Target, a nucleotidyltransferase from an unclassified Idiomarina: MADLTKLLSKHREEIQQIVEKYNAKNVRVFGSVASITDVEGSDIDLLVETTPETTLFDIGAIKFELSEVLGVEVDVLTPNSLPLSFKKQVERAACSI

Starting design, a 63-residue minibinder: SIFDELAELSAKLKEVVEKRGSKPLEFGVEFFEKQIKIAEKEGFMSDEELKEMKEQAEKVINN

Predicted structure:
């Protein structure tokens, strides 16, 4: 339950391959894994950068395949899916995996 | 309206998911539906972004 950072590191290459398969890039982690405390047992929150080829369907597919690989529920966000004020906070807190 | 059109596309996408049995596509359609609801309620997305969502869905349905 506690080793989400180690889980991400262990699967880093596979995570990158899945993200690239679905036309995205630059995977980062944020939220409880990247910073804080309040949400024990929470899902992993990932931020991916899109390309001109990336579709909304790609984002859902990434969520599914990463959840399968990691064995936990994964939420995937993109910069364009965030409200403007929240976008700044998330980008400051996000860390490359 | 564009939201009525997106809702119709969502229904067609669910039929495509049922026929193909693709879990990645199923999750893609789920994400698409969530974005429609957020955009309609919050006014978060521009007309251009909503048009792009429509085009993306149409490509999936027609292929």
């Amino acid at each position: 339950m506690a080793d989400l950072t180690k889980l991400l590191s262990k699967h880093r290459e596979e995570i990158q391959q899945i993200v690239e398969k679905y036309n995205a890039k630059n995977v980062r982690v944020f939220g409880s894994v990247a910073s804080i405390t309040d949400v024990e047992g929470s899902d992993i929150d990932l931020l991916v950068e899109t390309t001109p080829e990336t579709t909304l369907f790609d984002i859902g597919a990434i969520k599914f395949e990463l959840s399968e690989v990691l064995g936990v529920e994964v939420d995937v966000l993109t910069p364009n899916s965030l409200p403007l004020s929240f976008k700044k906070q998330v980008e400051r807190a996000a860390c490359s995996i | 309206s564009i939201f009525d059109e997106l809702a119709e596309l969502s229904a067609k996408l669910k039929e495509v998911v049922e026929k193909r049995g693709s879990k990645p596509l199923e999750f893609g359609v789920e994400f698409f539906e969530k974005q429609i609801k957020i955009a309609e309620k919050e006014g978060f997305m521009s007309d251009e972004e909503l048009k792009e969502m429509k085009e993306q869905a149409e490509k999936v349905i027609n292929n």

The site centers on a target helix that presents hydrophobic Leu56, Phe57, Ile59 and Phe64 around small Gly60 and Ala61, with charged Lys63, Glu65 and Glu68 alongside. The binder lays its second helix against this surface, while its Leu13 in helix 1 and Val60 in helix 3 close around target Phe57. Binder Phe44, in a loop, covers a second patch at target Leu82 and Pro83. All complexes here are modeled, and the binding outcomes are predicted from them, not measured.

Round 1 introduces p.Lys23Arg/p.Pro24Met/p.Phe31Val into binder helix 2, for a large predicted gain. Arg23 still lies against target Phe64 and adds a salt bridge to Glu68. Met24 keeps proline's contacts with target Ala61 and Phe64 and extends to Glu65. Val31 meets target Leu56 and Ile59 with less bulk, which may let the helix seat better: binder Glu30 and Lys34 now pair with target Lys63 and Asp75, respectively. No substitution can be credited alone, and all three carry forward.

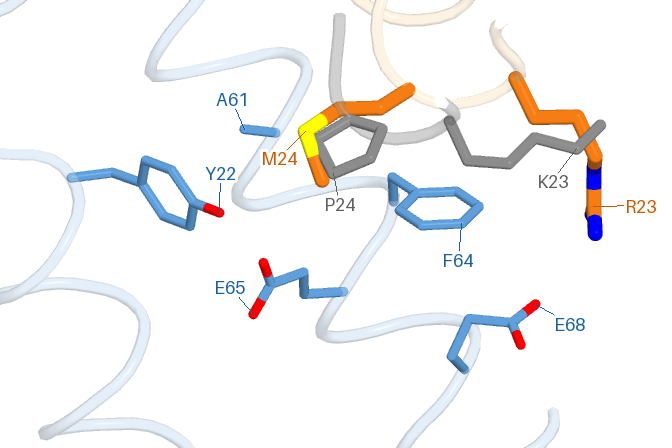
Substitutions p.Pro24Met/p.Lys23Arg, with old side chains gray, new ones orange, and target residues including Ala61, Phe64, Glu65 and Glu68 blue. These views use one predicted model apiece and draw its polar contacts as dashes; the discussion ignores those that don't recur across predictions.

Round 2, p.Met24Tyr/p.Val31Ser, scores far below the best design so far. Tyr24 hydrogen-bonds to target Glu65, and Ser31 trades valine's packing against target Leu56 and Ile59 for a hydrogen bond to the Val76 backbone. The binder shifts and loses its salt bridge to target Glu68. The new polar contacts apparently do not repay the lost fit.

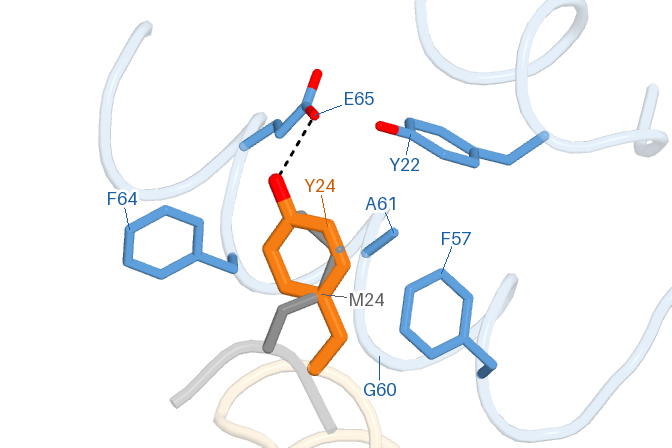
Substitution p.Met24Tyr beside target Phe57, Ala61, Phe64 and Glu65.

In round 3, with p.Leu13Tyr/p.Glu30Asp/p.Lys34Gly, predicted affinity decreases sharply. The replaced residues contact target Phe57, Lys63 and Asp75, respectively, but the variant cannot be placed reliably, so its contacts are unknown. Aspartate's shorter reach and glycine's tendency to loosen helices are possible contributors.

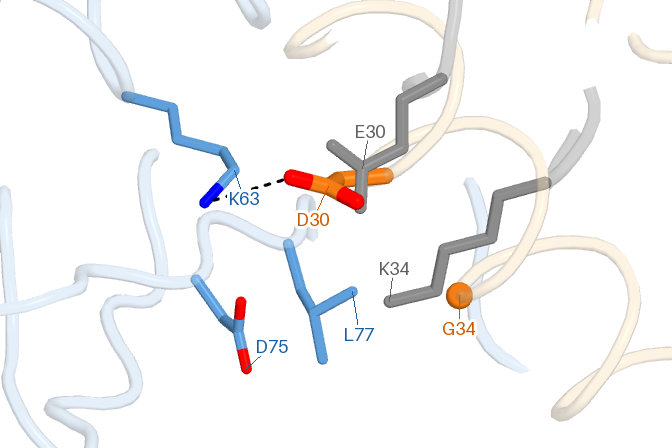
Substitutions p.Glu30Asp/p.Lys34Gly with target Lys63, Asp75 and Leu77.

Round 4 makes p.Glu30Ser/p.Val31Ile, a large predicted loss. Short, neutral Ser30 gives up the salt bridge to target Lys63, while Ile31 touches the same target residues as valine, Leu56 and Ile59. The missing charge pair is a plausible cause, though crowding by isoleucine cannot be excluded.

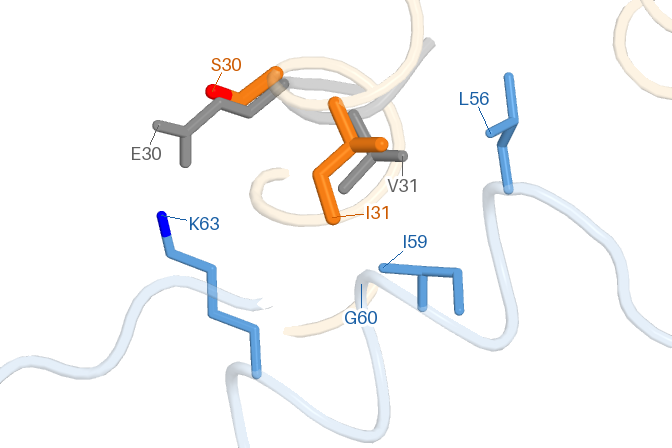
Substitutions p.Val31Ile/p.Glu30Ser near target Leu56, Ile59, Gly60 and Lys63.

Round 5, p.Leu13Trp/p.Phe32Met/p.Val60Glu, is expected to reduce affinity greatly. Binder positions 13 and 60 both leave target Phe57 for Leu56, with Glu60 hydrogen-bonding to its backbone. Met32 retains phenylalanine's contact with target Leu56. The binder moves, breaking its link to target Glu68. Added bulk and charge probably suit the surroundings of target Phe57 less well than compact aliphatic side chains.

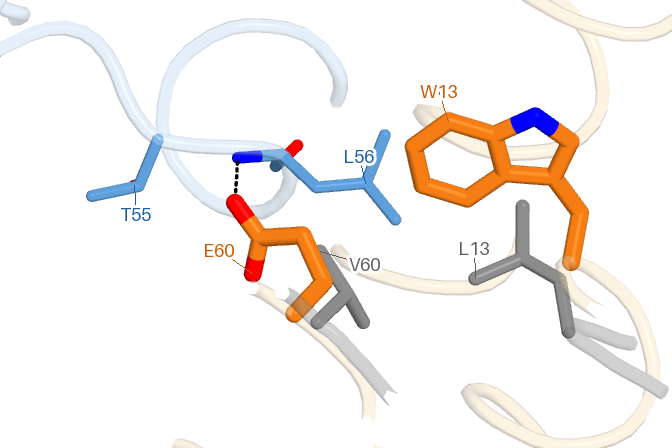
Substitutions p.Val60Glu/p.Leu13Trp near target Thr55 and Leu56, with the old binder superimposed on the new pose.

Round 6 tests p.Leu13Ile/p.Glu42Phe/p.Glu49Met, and predicted affinity decreases steeply. Binder position 13 slides from target Phe57 to Leu56. The two glutamates' hydrogen bonds, to the target's Leu84 backbone and Asn80, give way to nonpolar packing around Pro83. In the shifted complex, binder Arg23 loses both target Phe64 and Glu68, suggesting that contact at one end of the site comes at the expense of the other.

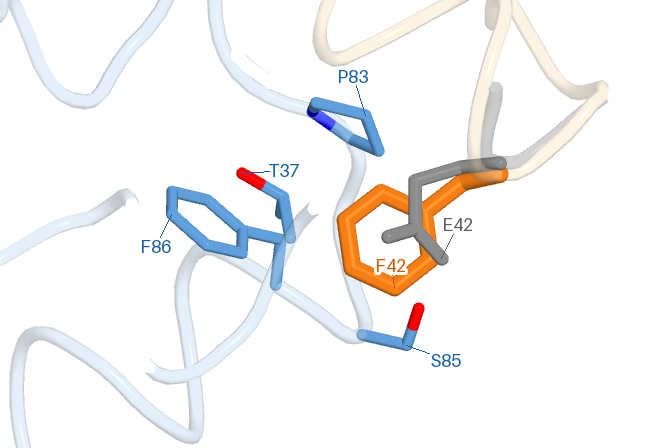
Substitution p.Glu42Phe near target Thr37, Pro83 and Phe86, with the old binder overlaid on the new pose.

Round 7, p.Ile38Met/p.Ala57Gly, gives a predicted loss. Where binder Ile38 touches target Ser81, methionine reaches Thr37, Leu77, Leu82, Pro83 and Phe86. Binder Gly57 grazes target Leu56, as alanine does Phe57, and may destabilize helix 3. The binder again shifts, drawing its Leu13 off target Phe57 and its Arg23 off target Phe64 and Glu68. Either substitution could be responsible.

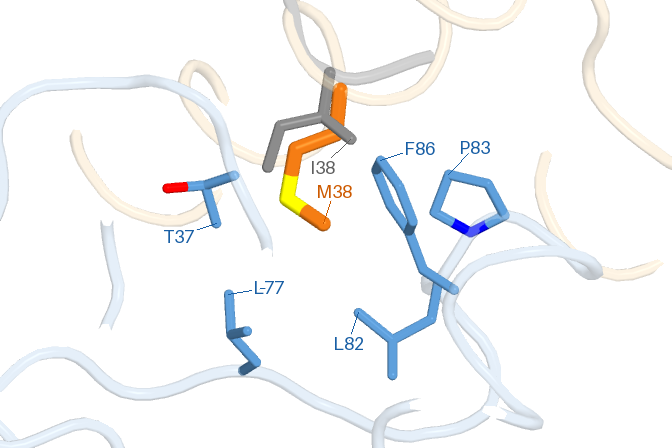
Substitution p.Ile38Met among target Thr37, Leu77, Leu82, Pro83 and Phe86, with the old binder aligned to the new pose.

Round 8 brings p.Arg23Lys/p.Phe27Tyr, leaving predicted affinity about unchanged. Lys23 stays on target Phe64 without bridging to Glu68, and Tyr27 covers target Gly60, Lys63 and Phe64 just as phenylalanine does. The bridge to target Asp75 also disappears, so neither of these charge pairs seems indispensable. The substitutions are not kept.

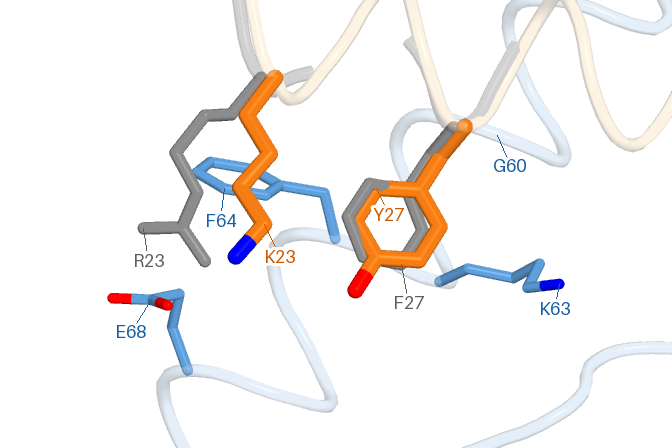
Substitutions p.Phe27Tyr/p.Arg23Lys with target Gly60, Lys63, Phe64 and Glu68.

Round 9, p.Phe27Leu/p.Glu49Arg/p.Gln56Asp, scores below the best design so far. Leu27 preserves the ring's contacts. In binder helix 3, Arg49 loses glutamate's hydrogen bond to target Asn80, and the shorter Asp56 keeps a bond to the target's Leu56 backbone but no longer touches Phe57. The bridge to target Lys63 also goes, and these small losses may add up.

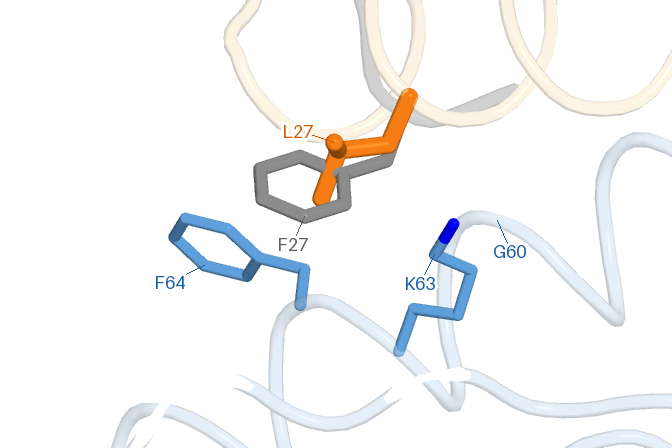
Substitution p.Phe27Leu against target Gly60, Lys63 and Phe64.

In round 10, p.Met24Ile/p.Val31Phe/p.Val60Tyr produces a large predicted loss. Ile24 leaves target Phe64 and Glu65 for Phe57 and Gly60. Phe31 reaches beyond valine's contacts to target Val76, Leu77 and Thr78, while Tyr60 exchanges packing on target Phe57 for hydrogen bonds to its backbone and to Thr55. The rings may push the binder out of register, since its Arg23 also loses target Phe64 and Glu68.

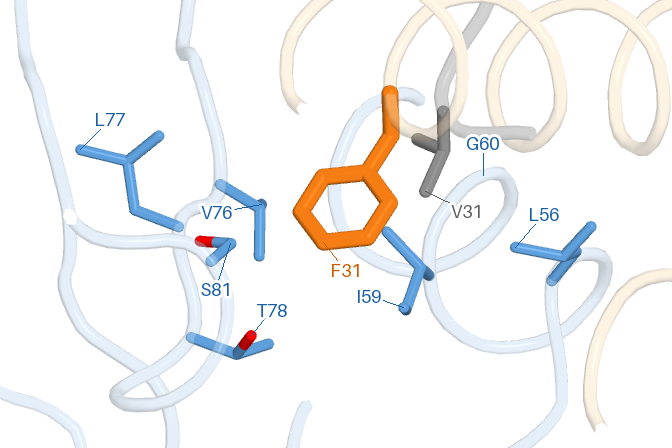
Substitution p.Val31Phe among target Leu56, Ile59, Val76, Leu77 and Thr78.

Round 11, p.Leu13Phe/p.Glu42Ser/p.Glu49Lys, is expected to reduce affinity substantially. It replaces the leucine on target Phe57 and the glutamates that hydrogen-bond to the target's Leu84 backbone and Asn80. No dependable arrangement of the complex emerges, so new contacts cannot explain the result.

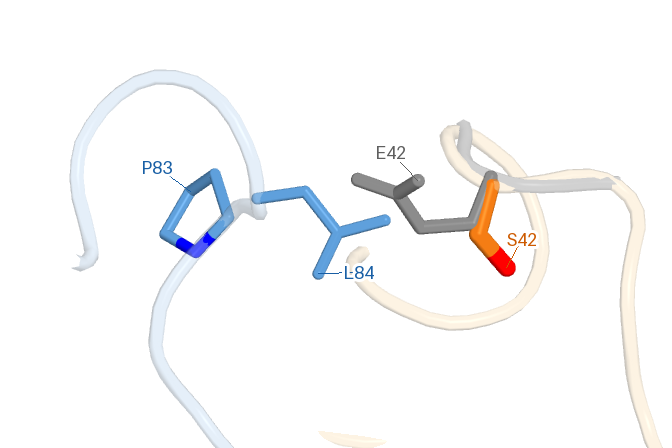
Substitution p.Glu42Ser near target Pro83 and Leu84, with the variant placed on the earlier design's pose.

Round 12 applies p.Phe27Ala/p.Lys34Asn/p.Lys41Arg, and predicted affinity increases. Ala27 touches only target Gly60, giving up Lys63 and Phe64. Asn34 drops the bridge to target Asp75, and binder position 41 has no lasting contact before or after. The contacts do not explain the gain, although helix-favoring alanine may sit comfortably opposite a target glycine. All three substitutions, each in helix 2, join the best design so far.

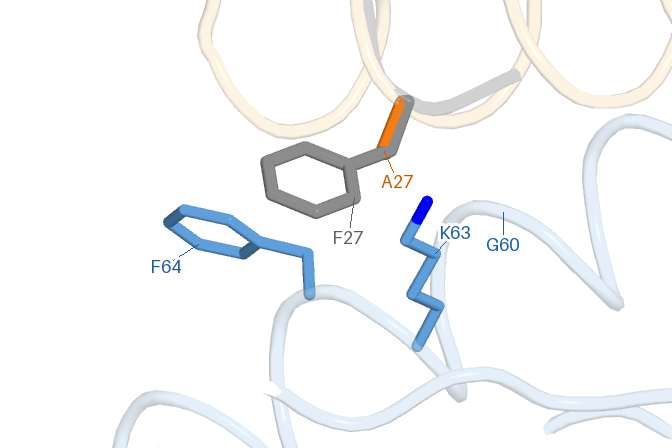
Substitution p.Phe27Ala opposite target Gly60, Lys63 and Phe64.

Round 13, p.Leu25Ile/p.Val29Asp/p.Glu49Pro, scores far below that design. Beforehand, binder Leu25 rests on target Phe57, binder Val29 brushes the same ring, and binder Glu49 bonds to target Asn80. The variant's placement is too uncertain to read contacts from. A charge beside the hydrophobic cluster and a proline within helix 3 could each be disruptive.

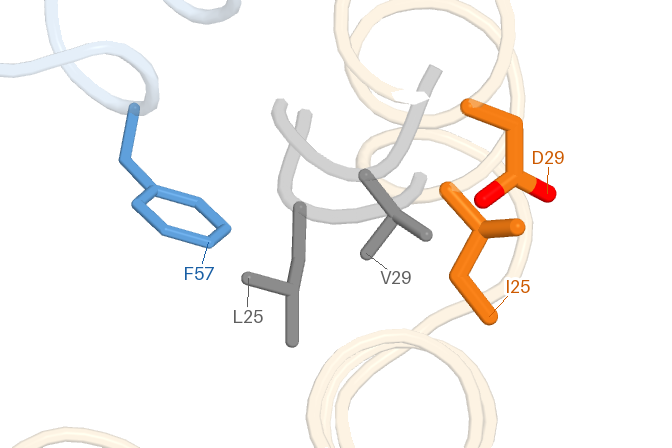
Substitutions p.Leu25Ile/p.Val29Asp near target Phe57, with the variant superimposed on the earlier design's pose.

Round 14, p.Ile38Met/p.Gly43His, is expected to enhance affinity. Flexible, nonpolar Met38 moves from isoleucine's partner, target Ser81, onto Leu82 and Pro83. Binder Gln35 now hydrogen-bonds to the target's Ser81 backbone, and binder Glu42 packs against target Pro83 in place of Leu84. Loop residue His43, like the glycine it replaces, makes no persistent contact. Both substitutions carry forward. Methionine accompanies a predicted loss in round 7, so its value may depend on the surrounding sequence, or histidine may help indirectly.

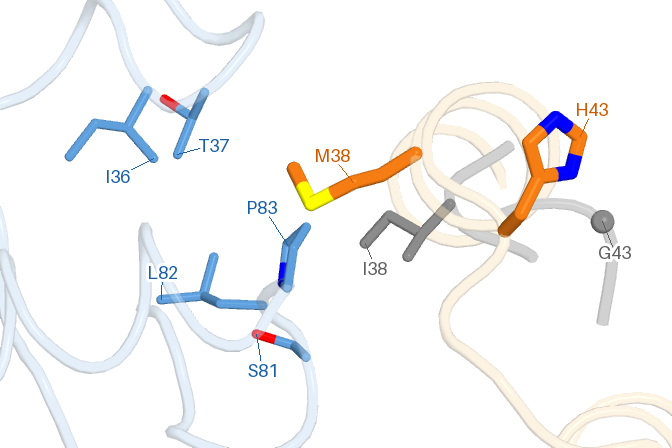
Substitutions p.Ile38Met/p.Gly43His with target Ile36, Thr37, Ser81, Leu82 and Pro83.

With p.Glu42Phe/p.Phe44Ile/p.Val60Phe in round 15, predicted affinity decreases. Phe42 and Phe60 keep their predecessors' partners, target Pro83 and Phe57, without gaining others. Ile44 holds target Leu82 and Pro83 but loses Ser81. Binder Gln35 also loses its bond to target Ser81, and binder Met38 leaves target Leu82, suggesting a looser fit over this patch.

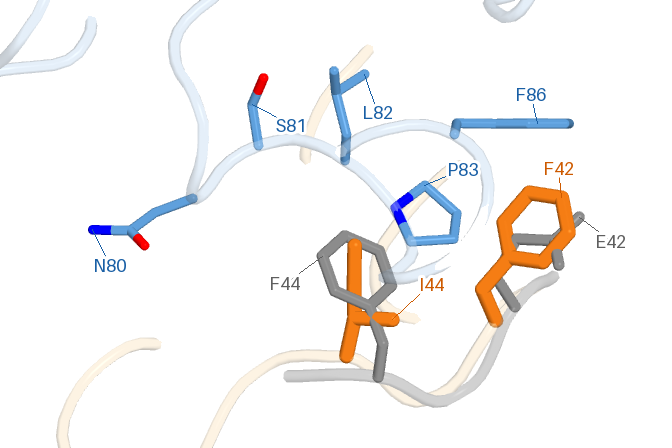
Substitutions p.Phe44Ile/p.Glu42Phe around target Ser81, Leu82, Pro83 and Phe86.

Round 16 makes p.Val31Thr/p.Phe32His, with a large predicted loss. Thr31 keeps target Ile59 but loses Leu56, and binder position 32 moves from target Phe57 to Leu56. The binder shifts, separating its Leu13 from target Phe57 and its Arg23 from target Glu68. Both substitutions roughly preserve size, which points to polarity as a poor match for this hydrophobic center.

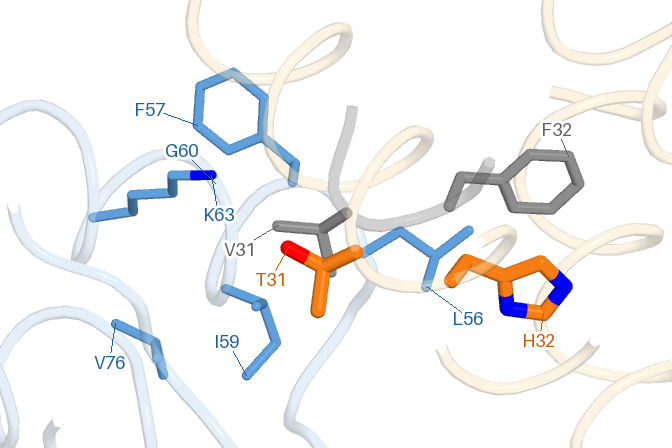
Substitutions p.Val31Thr/p.Phe32His facing target Leu56, Phe57 and Ile59.

Round 17, p.Glu30Phe/p.Phe44Tyr, scores below the best design so far. Phe30 lies against target Val39 and Lys63 but cannot form glutamate's salt bridge. Tyr44 keeps the ring's packing and hydrogen-bonds to the target's Ser81 backbone, while binder Gln35 loses its own bond there. The hydroxyl may merely swap one bond for another, leaving the lost charge pair uncompensated.

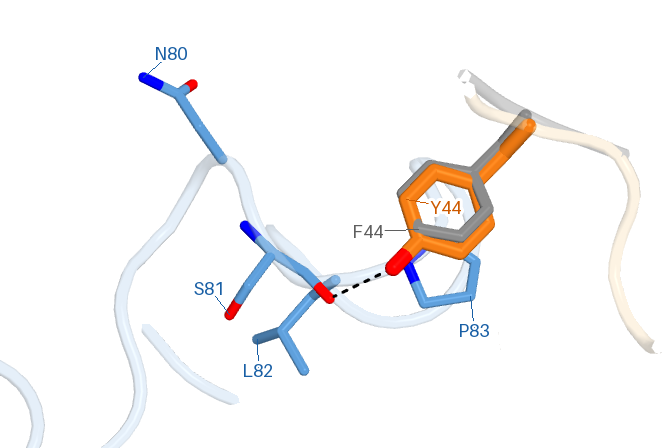
Substitution p.Phe44Tyr beside target Asn80, Ser81, Leu82 and Pro83.

Round 18 introduces p.Leu25Asn/p.Gly28Ile/p.Arg41Tyr, and predicted affinity decreases greatly. Polar Asn25 lets go of target Phe57, while Tyr41 finds target Pro83 and Phe86, where arginine has no stable partner. Ile28 presses on target Leu56, Phe57 and Gly60, which glycine only skims. It may act as a wedge between the helices, as binder Ala27 leaves target Gly60 and binder Leu13 leaves target Phe57.

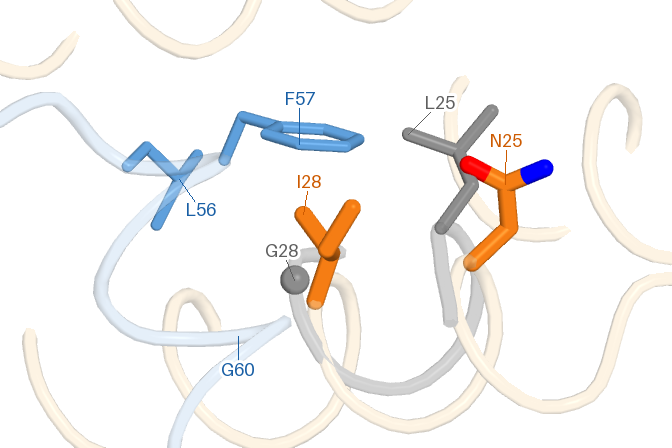
Substitutions p.Gly28Ile/p.Leu25Asn against target Leu56, Phe57 and Gly60.

The best design overall comes from round 14. It carries p.Lys23Arg/p.Pro24Met/p.Phe27Ala/p.Phe31Val/p.Lys34Asn/p.Ile38Met/p.Lys41Arg/p.Gly43His, with a confidently modeled interface and a large predicted gain over the start.

Final sequence: SIFDELAELSAKLKEVVEKRGSRMLEAGVEVFENQIKMAEREHFMSDEELKEMKEQAEKVINN

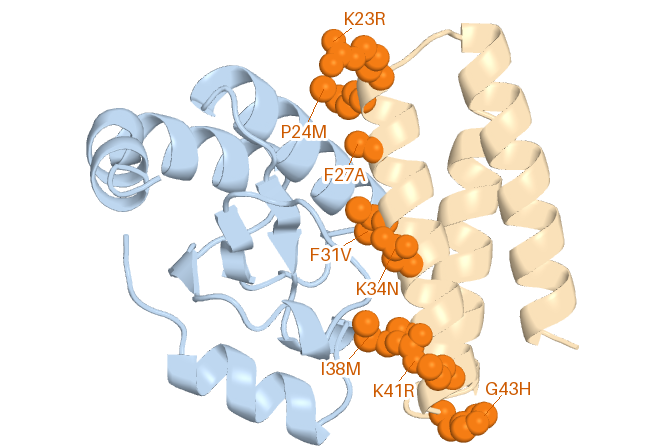
The whole final complex, with the target pale blue, the binder pale orange, and side chains that differ from the start as orange spheres.

Against this target, the predictions favor a close hydrophobic fit over added bulk. Binder Leu13, Leu25, Phe32 and Val60 surround target Phe57, binder Val31 covers target Leu56 and Ile59, and binder Met53 adds to the packing on that leucine. Small residues at binder positions 27 and 28 appear to suit the approach to target Gly60. At one end, the long side chains of binder Arg23 and Met24 cover target Phe64; at the other, nonpolar binder Met38 and Phe44 cover target Leu82 and Pro83.

Around this core, the predictions favor glutamate at binder position 30, paired with target Lys63, and glutamines at binder positions 35 and 56 that hydrogen-bond to the target backbone. The salt bridges to target Glu68 and Asp75 look less essential. Predicted losses accompany polar residues at binder positions 25, 31 and 32, aromatic rings at 13 and 60, bulk at 28, replacement of Glu30 or Glu49, and glycine or proline in helix 3. Since substitutions always come in groups, these preferences are inferences. The most consistent thing to avoid is displacing the binder: every variant that shifts it scores lower, even when it makes new contacts.